Engineer: The target is small ribosomal subunit protein bS6 from Actinomycetota: MMIGYEILLMLDPELPDDRQEEIVARVREGIEGSGGSWGAHDVWGRRRLAYEIDHKAEGVYHLLTFDAEPEALAEVSRVLKITDGVMRHLAVKRTEATGPARPLETRVEHRQDSEDQATPVG

The starting nanobody, numbered sequentially along its chain, is: EVQLVESGGGLVQPGGSLRLSCAASDYLSNFIIMGWYRQAPGKGREFVAAIFIFGNTDYADSVKGRFTISRDNSKNTVYLQMNSLRAEDTAVYYCAARKLGSGGRDYWGQGTQVTVSS

Backbone model:
Amino acid sequence: MMIGYEILLMLDPELPDDRQEEIVARVREGIEGSGGSWGAHDVWGRRRLAYEIDHKAEGVYHLLTFDAEPEALAEVSRVLKITDGVMRHLAVKRTEATGPARPLETRVEHRQDSEDQATPVG
Amino acid sequence: EVQLVESGGGLVQPGGSLRLSCAASDYLSNFIIMGWYRQAPGKGREFVAAIFIFGNTDYADSVKGRFTISRDNSKNTVYLQMNSLRAEDTAVYYCAARKLGSGGRDYWGQGTQVTVSS
Repeated sequence: MMIGYEILLMLDPELPDDRQEEIVARVREGIEGSGGSWGAHDVWGRRRLAYEIDHKAEGVYHLLTFDAEPEALAEVSRVLKITDGVMRHLAVKRTEATGPARPLETRVEHRQDSEDQATPVG
Repeated sequence: EVQLVESGGGLVQPGGSLRLSCAASDYLSNFIIMGWYRQAPGKGREFVAAIFIFGNTDYADSVKGRFTISRDNSKNTVYLQMNSLRAEDTAVYYCAARKLGSGGRDYWGQGTQVTVSS
């Protein structure tokens, strides 16, 4: 009944941090309000926002991991399609990890902290 | 299991160019991010360049304007075009990828040596 999913969001890099967190919080509320369980939230690309590069094609990626019924995923996806600041999103089933996970991680010289795999979402 | 295989490394003079390839054993559309890291002797591994599933790219400041990451989905291959090479670019270059839906698992190639000698 509960299925593991991931949603990958690409958000407008000019959105303020609190607006980005609000979008993610809405997804979390939809998942938990429908009886699902929230897993993880990971973010990439945020550091590029600290300087004026071009304001154009770059986005901030959010990876959201959770367990939910398919109907909850469908509703969250529908809301994301009409949410200002969401440039793109992709929802997929999560497969069980095999072996130890090792993030692409935060290092002193790297601006991004962290983490994969797709199957199509029905 | 995903495998990543790098090729294209070698010896080159300063100011020269090389193109690295990273062939994946899975469709590129299954990866959130693919990219290149490098490790010089006696130093930590550092980020070089990445390409995200939707096509946007990111570069370390030290290579911006000289290196270009690209991909060919039909060949399941990511490329790093390295121009205007400098001695400080000498390192082992690793391909890395994060697969969508795998719960955070990362995959790494074994690396390819790039040596820029004057």

Analyst: All structures and binding outcomes here are computed predictions, not measurements.

Engineer: Does the variant with I32→H in CDR1 and R98→G in CDR3 hold onto the target as well as the starting design?

Analyst: No, it is predicted to hold on far less well, with no reliable placement. I32 lies against the target's L8, W44 and L63, while R98 forms a salt bridge with target D42 and rests on W44 and L104. Losing either the hydrophobic fit or the charge pair could be responsible. The starting design remains the reference.

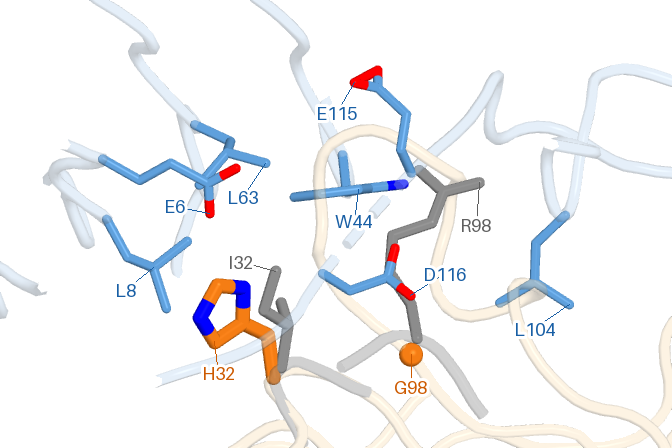
I32→H and R98→G overlaid on the earlier pose near target L8, W44 and L63, with old side chains gray, new ones orange and target residues blue. These views use one predicted model apiece and draw its polar contacts as dashes; the text follows the consensus of the predictions, so the two can differ.

Engineer: Up, down or flat: how do K99→D, G101→K and G104→D in CDR3 affect binding?

Analyst: Sharply down in the prediction, and no dependable complex emerges. In the reference, G101 hydrogen-bonds through its backbone to target E6 and T95, G104 grazes E6, and K99 has no lasting contact. Replacing the glycines may crowd or reshape the loop, and the new acids may repel E6.

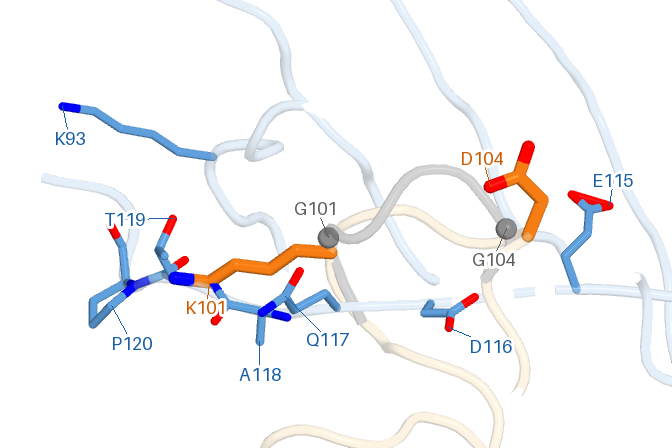
G101→K and G104→D overlaid on the earlier pose near target K93, E115 and D116.

Engineer: Is binding diminished with F54→W in CDR2?

Analyst: No, predicted binding is enhanced, and this becomes the reference. Tryptophan keeps phenylalanine's contacts with target M10, Y61, R88 and L90 and adds L8 and H89. Its larger ring probably covers this mostly hydrophobic strand surface more fully.

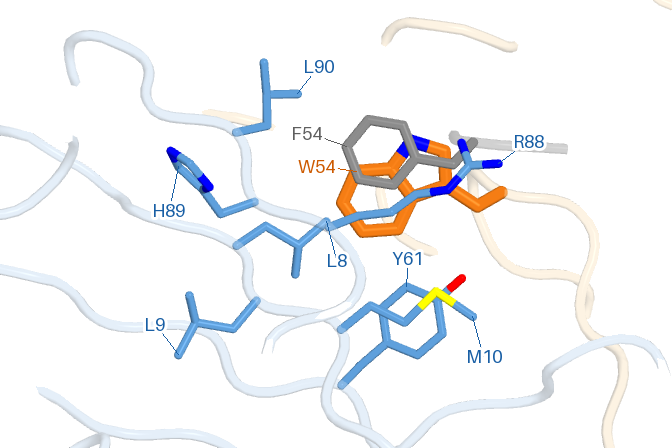
F54→W among target L8, M10, Y61, R88, H89 and L90.

Engineer: What would you anticipate from I33→N in CDR1 with D58→E in CDR2?

Analyst: A predicted improvement, so both carry forward. The pose shifts, and position 33 gives up target L104 for a light touch on W44. The binder's E58 trades aspartate's salt bridge with target R107 for a hydrogen bond to the G45 backbone. Its longer reach may help, but neither substitution can be credited separately.

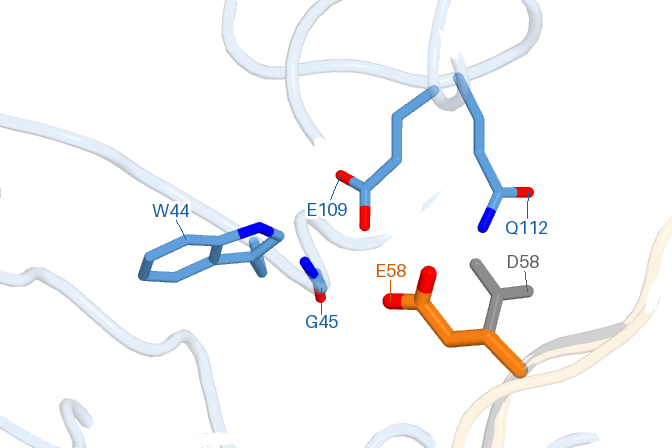
D58→E near target W44 and G45, with the old binder overlaid on the new pose.

Engineer: What is the expected affinity change for F52→L with W54→F, both in CDR2?

Analyst: A large predicted decrease, with a shifted pose. L52 still meets target W44 and Y61, though without an aromatic ring. F54 loses target L8 and H89, along with the backbone hydrogen bond to Y61 that W54 makes in the reference. Both smaller side chains plausibly fit less snugly.

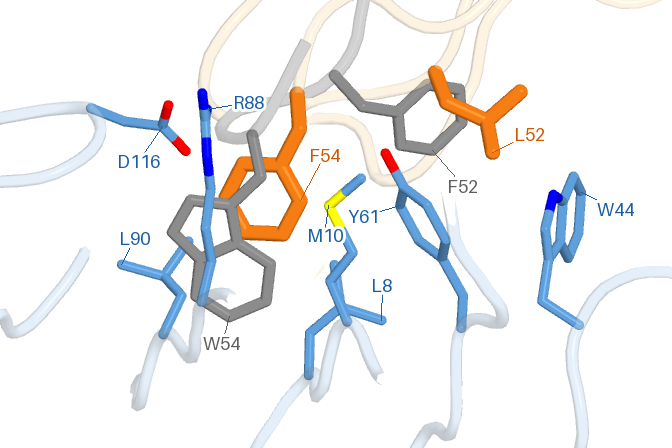
F52→L and W54→F near target M10, W44, Y61 and L90.

Engineer: Is T57→I in CDR2 with S102→T in CDR3 better, worse or the same as the reference?

Analyst: Better, as modelled, making it the new reference. Position 57 has no persistent contact either way. As the pose adjusts, position 102 goes from brushing target E6 to a backbone hydrogen bond with it. Threonine's branching may steady the loop, although I57 could contribute indirectly.

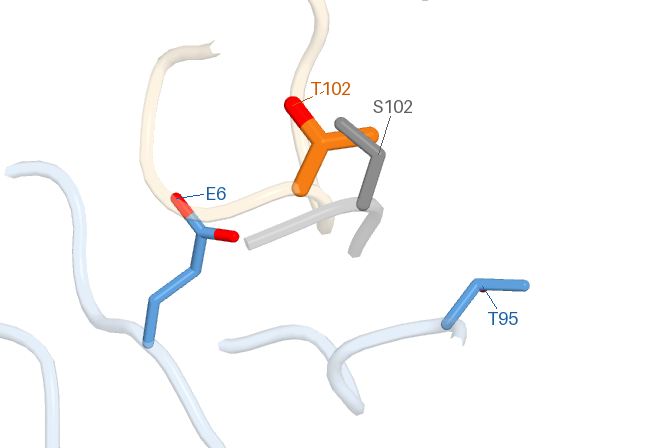
S102→T beside target E6 and T95.

Engineer: With G101→F and G103→Y in CDR3, does the binder hold on as well as before?

Analyst: No, its predicted hold is far weaker, and its position becomes uncertain. Both glycines make backbone hydrogen bonds with target E6, and G101 also pairs with the T95 backbone. Such a close approach probably leaves little room for rings.

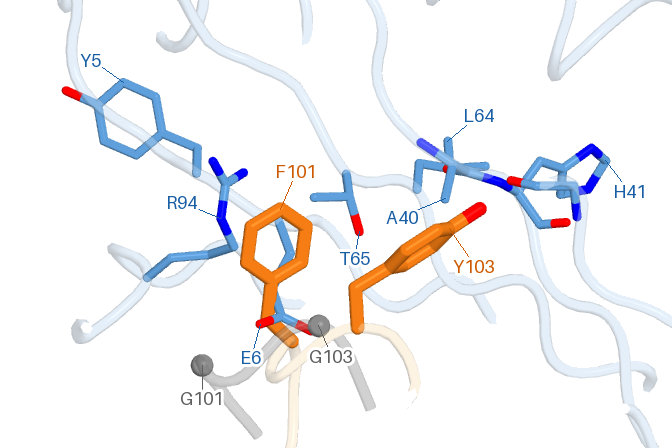
G101→F and G103→Y overlaid on the earlier pose near target E6, H41, T65 and R94.

Engineer: Up, down or flat for G101→R alone?

Analyst: Far down in predicted binding, with no trustworthy pose. Arginine might seem a natural partner for target E6, but the bonds to E6 and T95 come from the glycine's backbone. Its small size or unusual backbone freedom seems to matter more than a possible charge pair.

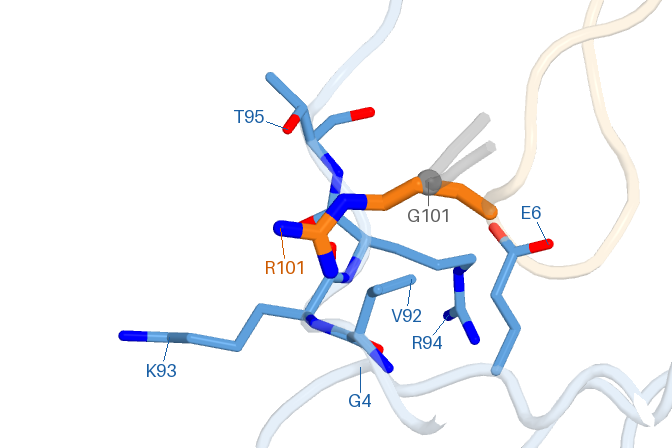
G101→R overlaid on the earlier pose near target E6, V92, K93 and T95.

Engineer: Does N30→R in CDR1 with N56→S in CDR2 diminish binding?

Analyst: No, predicted binding is about the same, and the reference stands. Position 30 makes no stable contact before or after. S56 keeps asparagine's hydrogen bond and packing with target Y61 but loses target E58 and G59. The pose moves, and W54 loses its backbone bond to Y61, so those lost contacts appear dispensable here.

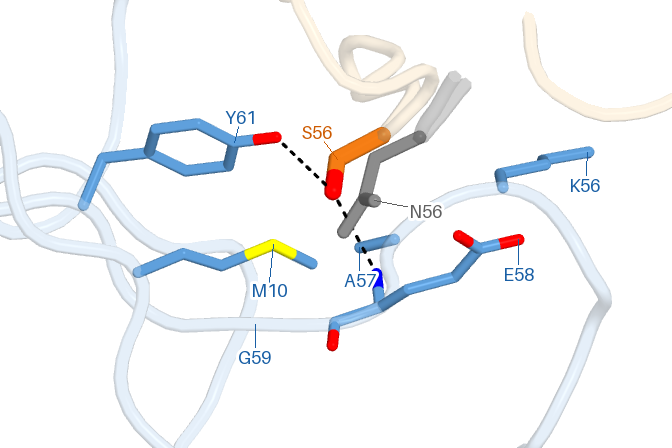
N56→S near target E58, G59 and Y61.

Engineer: What would you anticipate from W54→F and I57→T in CDR2, plus K99→L in CDR3?

Analyst: A steep predicted decline, in a different pose. F54 lacks tryptophan's contacts with target L8 and H89 and its backbone bond to Y61. Positions 57 and 99 have no sustained contact in either design. The smaller ring is the likeliest cause, since tryptophan alone is favored over phenylalanine, but the other substitutions may add to it.

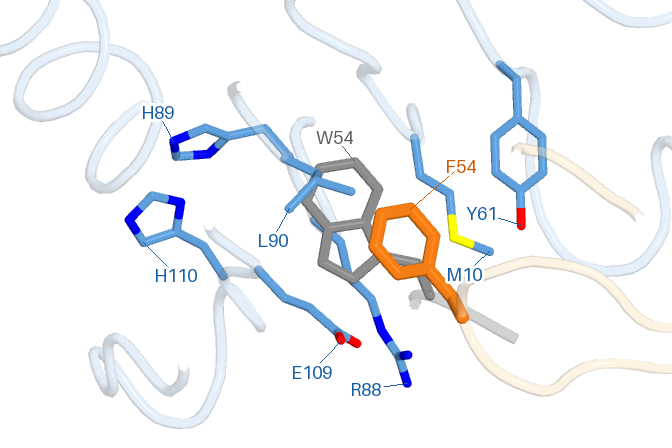
W54→F near target M10, Y61, R88, H89 and L90.

Engineer: What affinity change is expected for D106→L in CDR3?

Analyst: None to speak of in the prediction, so the reference is kept. Neither the aspartate nor the leucine consistently touches the target. The pose shifts and the binder's T102 loses its backbone bond to target E6, apparently at little net cost.

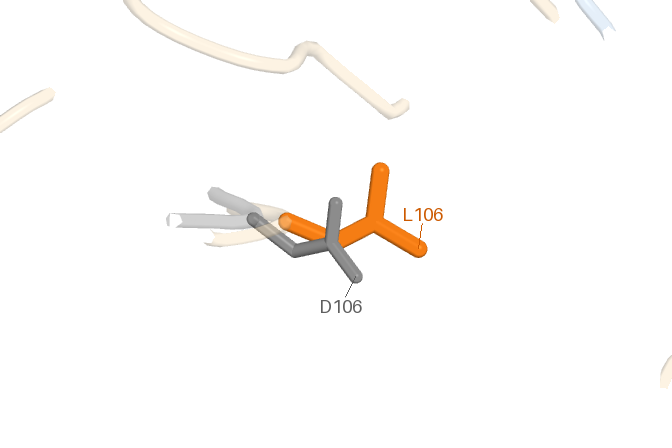
D106→L with the old binder overlaid on the new pose and no target residue close enough to draw.

Engineer: Is I53→T in CDR2 with G104→N in CDR3 better, worse or the same?

Analyst: Far worse, by prediction. Position 53 only skims target L8 and Y61 either way. N104 replaces glycine's faint contacts at E6 and L63 with a hydrogen bond to target D42 and packing against W44 and L63, while the pose shifts and T102 loses its E6 bond. The contacts don't explain a drop this large; a strained CDR3 or poorer support within CDR2 might.

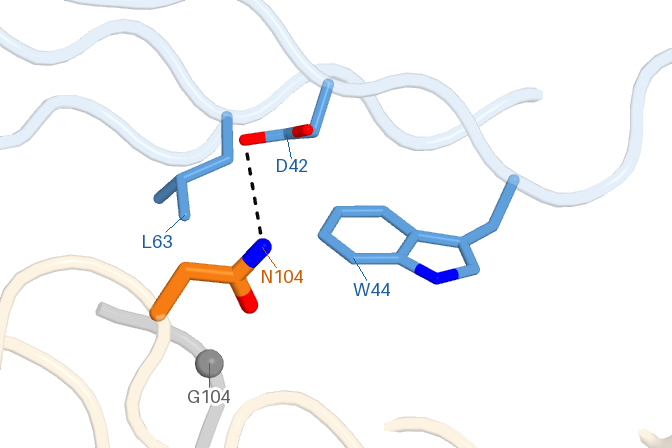
G104→N beside target D42, W44 and L63.

Engineer: Does the binder hold on as well with N30→R, N56→S and D106→L together?

Analyst: Yes, and it is predicted to hold on even better, so this becomes the reference. R30 has no regular partner, S56 keeps target Y61 while giving up target E58 and G59, and L106 just reaches target E105 and E109. The pose shifts and T102's bond to E6 goes. Removing an acid near those glutamates might help, but the contacts don't show why two neutral changes gain in combination.

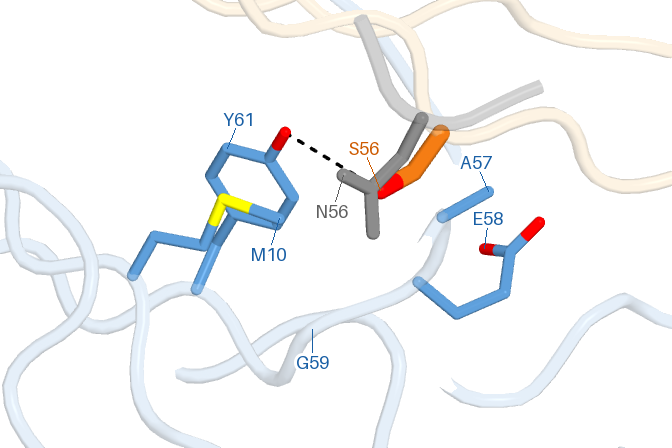
N56→S near target M10, E58, G59 and Y61.

Engineer: Up, down or flat for G101→Y in CDR3?

Analyst: Steeply down, as computed, and the binder finds no convincing placement. The glycine's backbone bonds to target E6 and T95 are again at stake. Tyrosine alone fares like arginine alone, which suggests that bulk or lost flexibility matters here more than charge.

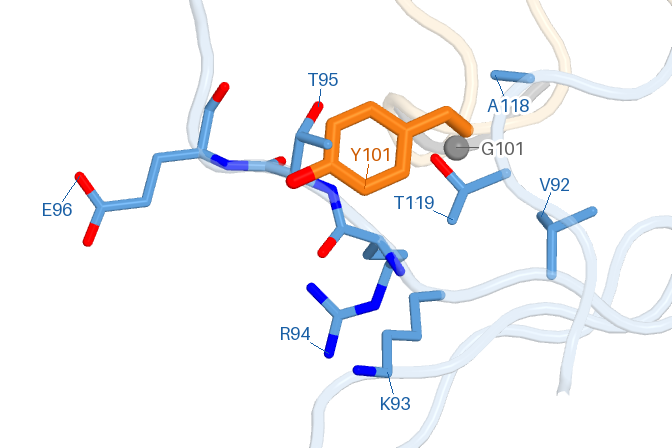
G101→Y overlaid on the earlier pose near target V92, K93, R94 and T95.

Engineer: Is binding diminished by N33→D, W54→F and K99→Y, one in each CDR?

Analyst: Yes, predicted binding is greatly diminished, and the pose shifts. F54 loses target L8, H89 and L90. Positions 33 and 99 lose their slight contacts with target E115 and E6, respectively. Reduced hydrophobic coverage probably hurts, and the less favorable charge near those glutamates may too.

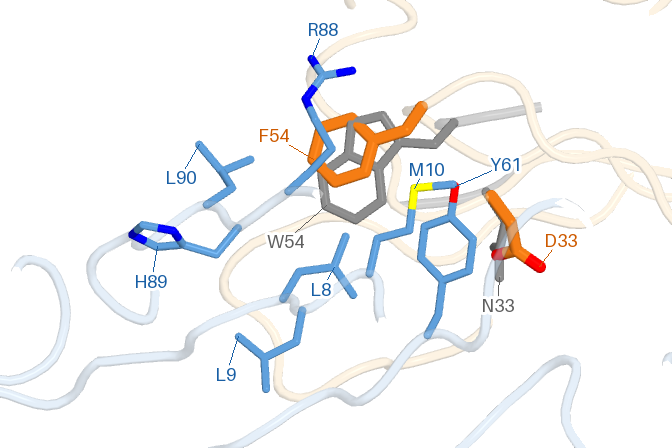
W54→F and N33→D, with target L8, M10, Y61, H89 and L90.

Engineer: What would you anticipate from N33→R in CDR1 with F52→Y and E58→P in CDR2?

Analyst: A large predicted decline. In the shifted pose, R33 loses asparagine's light touch on target E115. Y52 keeps target W44 and Y61, adding G45 and a hydrogen bond to the W44 backbone. P58 rests against target R46, giving up the salt bridge that the binder's E58 makes with R47. That loss, or proline's backbone constraint, may outweigh the new bond.

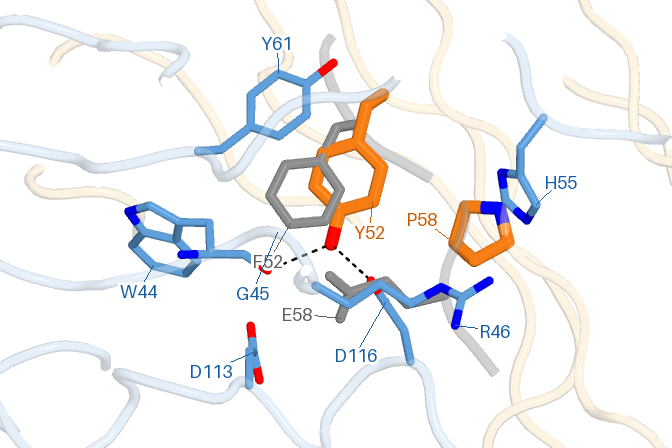
F52→Y and E58→P near target W44, G45, R46 and Y61.

Engineer: What is the expected affinity change for F52→R with I53→T in CDR2?

Analyst: A large predicted decrease, without a credible bound arrangement. F52 lies against target W44 and Y61, where a flexible, charged arginine may fit less well than a ring. I53 only grazes target L8, Y61 and L90, but both variants containing T53 fare badly, so it may share the blame.

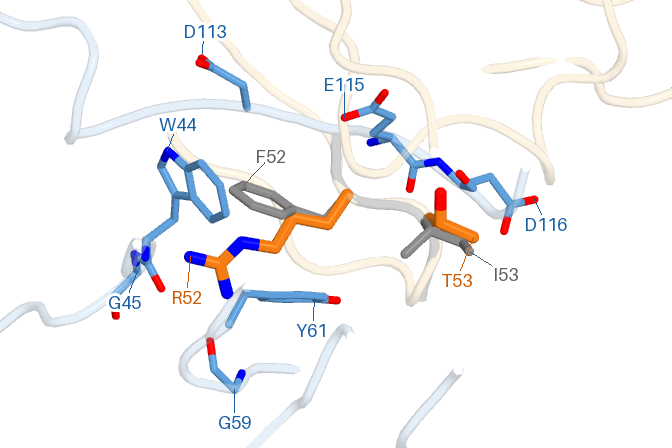
F52→R and I53→T overlaid on the earlier pose near target W44, G45 and Y61.

Engineer: Is W54→L in CDR2 with R98→A and L100→G in CDR3 better, worse or the same?

Analyst: Far worse in the prediction, with no well-defined complex. In the reference, W54 covers the patch around target M10, Y61 and L90, and L100 contacts target L8 and L90. R98 lies against target W44 and E115 and forms a salt bridge with D113. Shrinking them all probably strips away too much interface, though their shares can't be separated.

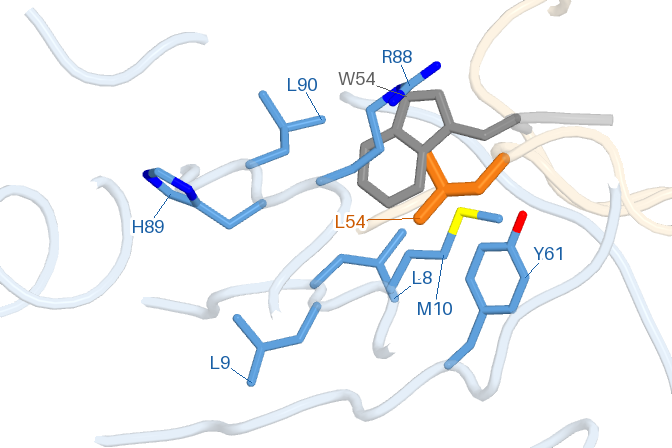
W54→L overlaid on the earlier pose among target L8, M10, Y61, R88 and L90.

Engineer: Does the variant with I32→M in CDR1 and S56→G in CDR2 hold on as well as the reference?

Analyst: No, it is predicted to hold on less well. With a shift in pose, M32 keeps target L8 and L63 and adds W44. G56 loses serine's hydrogen bond to target Y61 and only brushes K56, A57 and Y61. The missing hydroxyl or the more flexible methionine could explain the decline.

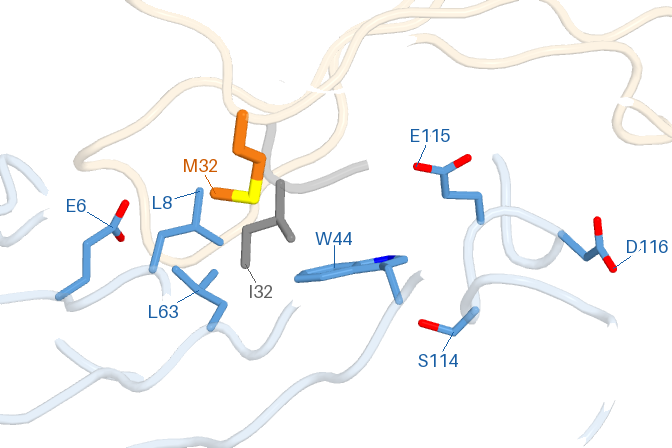
I32→M near target L8, W44 and L63.

Engineer: Which design comes out best overall?

Analyst: The one carrying N30→R, I33→N, F54→W, N56→S, T57→I, D58→E, S102→T and D106→L. It is predicted to bind far better than the start, with a confidently modelled interface: EVQLVESGGGLVQPGGSLRLSCAASDYLSRFINMGWYRQAPGKGREFVAAIFIWGSIEYADSVKGRFTISRDNSKNTVYLQMNSLRAEDTAVYYCAARKLGTGGRLYWGQGTQVTVSS

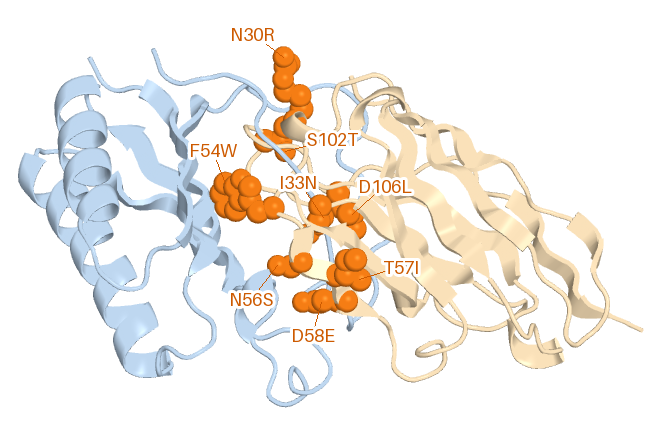
The whole final complex, with the target pale blue, the binder pale orange and side chains that differ from the start as orange spheres.

Engineer: What does this target want from a binder?

Analyst: The predictions favor broad hydrophobic coverage of its strands. Tryptophan at binder position 54 has the clearest support, spanning target L8, M10, Y61, R88, H89 and L90. Around it, the binder's F52 meets W44 and Y61, I32 meets L8 and L63, and L100 meets L8 and L90, though these positions change only alongside others.

They also favor glycine at binder position 101, whose backbone bonds to target E6 and T95, and probably at 103, which bonds to E6. Polar partners complete the interface: binder S56 with target Y61, binder E58 with target R47, binder R98 with target D113, and framework K64 with target E52.

The predictions argue against bulky residues at 101 and smaller ones at 54 and, less certainly, against replacing G104 or I53 or shortening R98. An extra hydrogen bond does not ensure a predicted gain, while substitutions that look neutral apart can be favored together.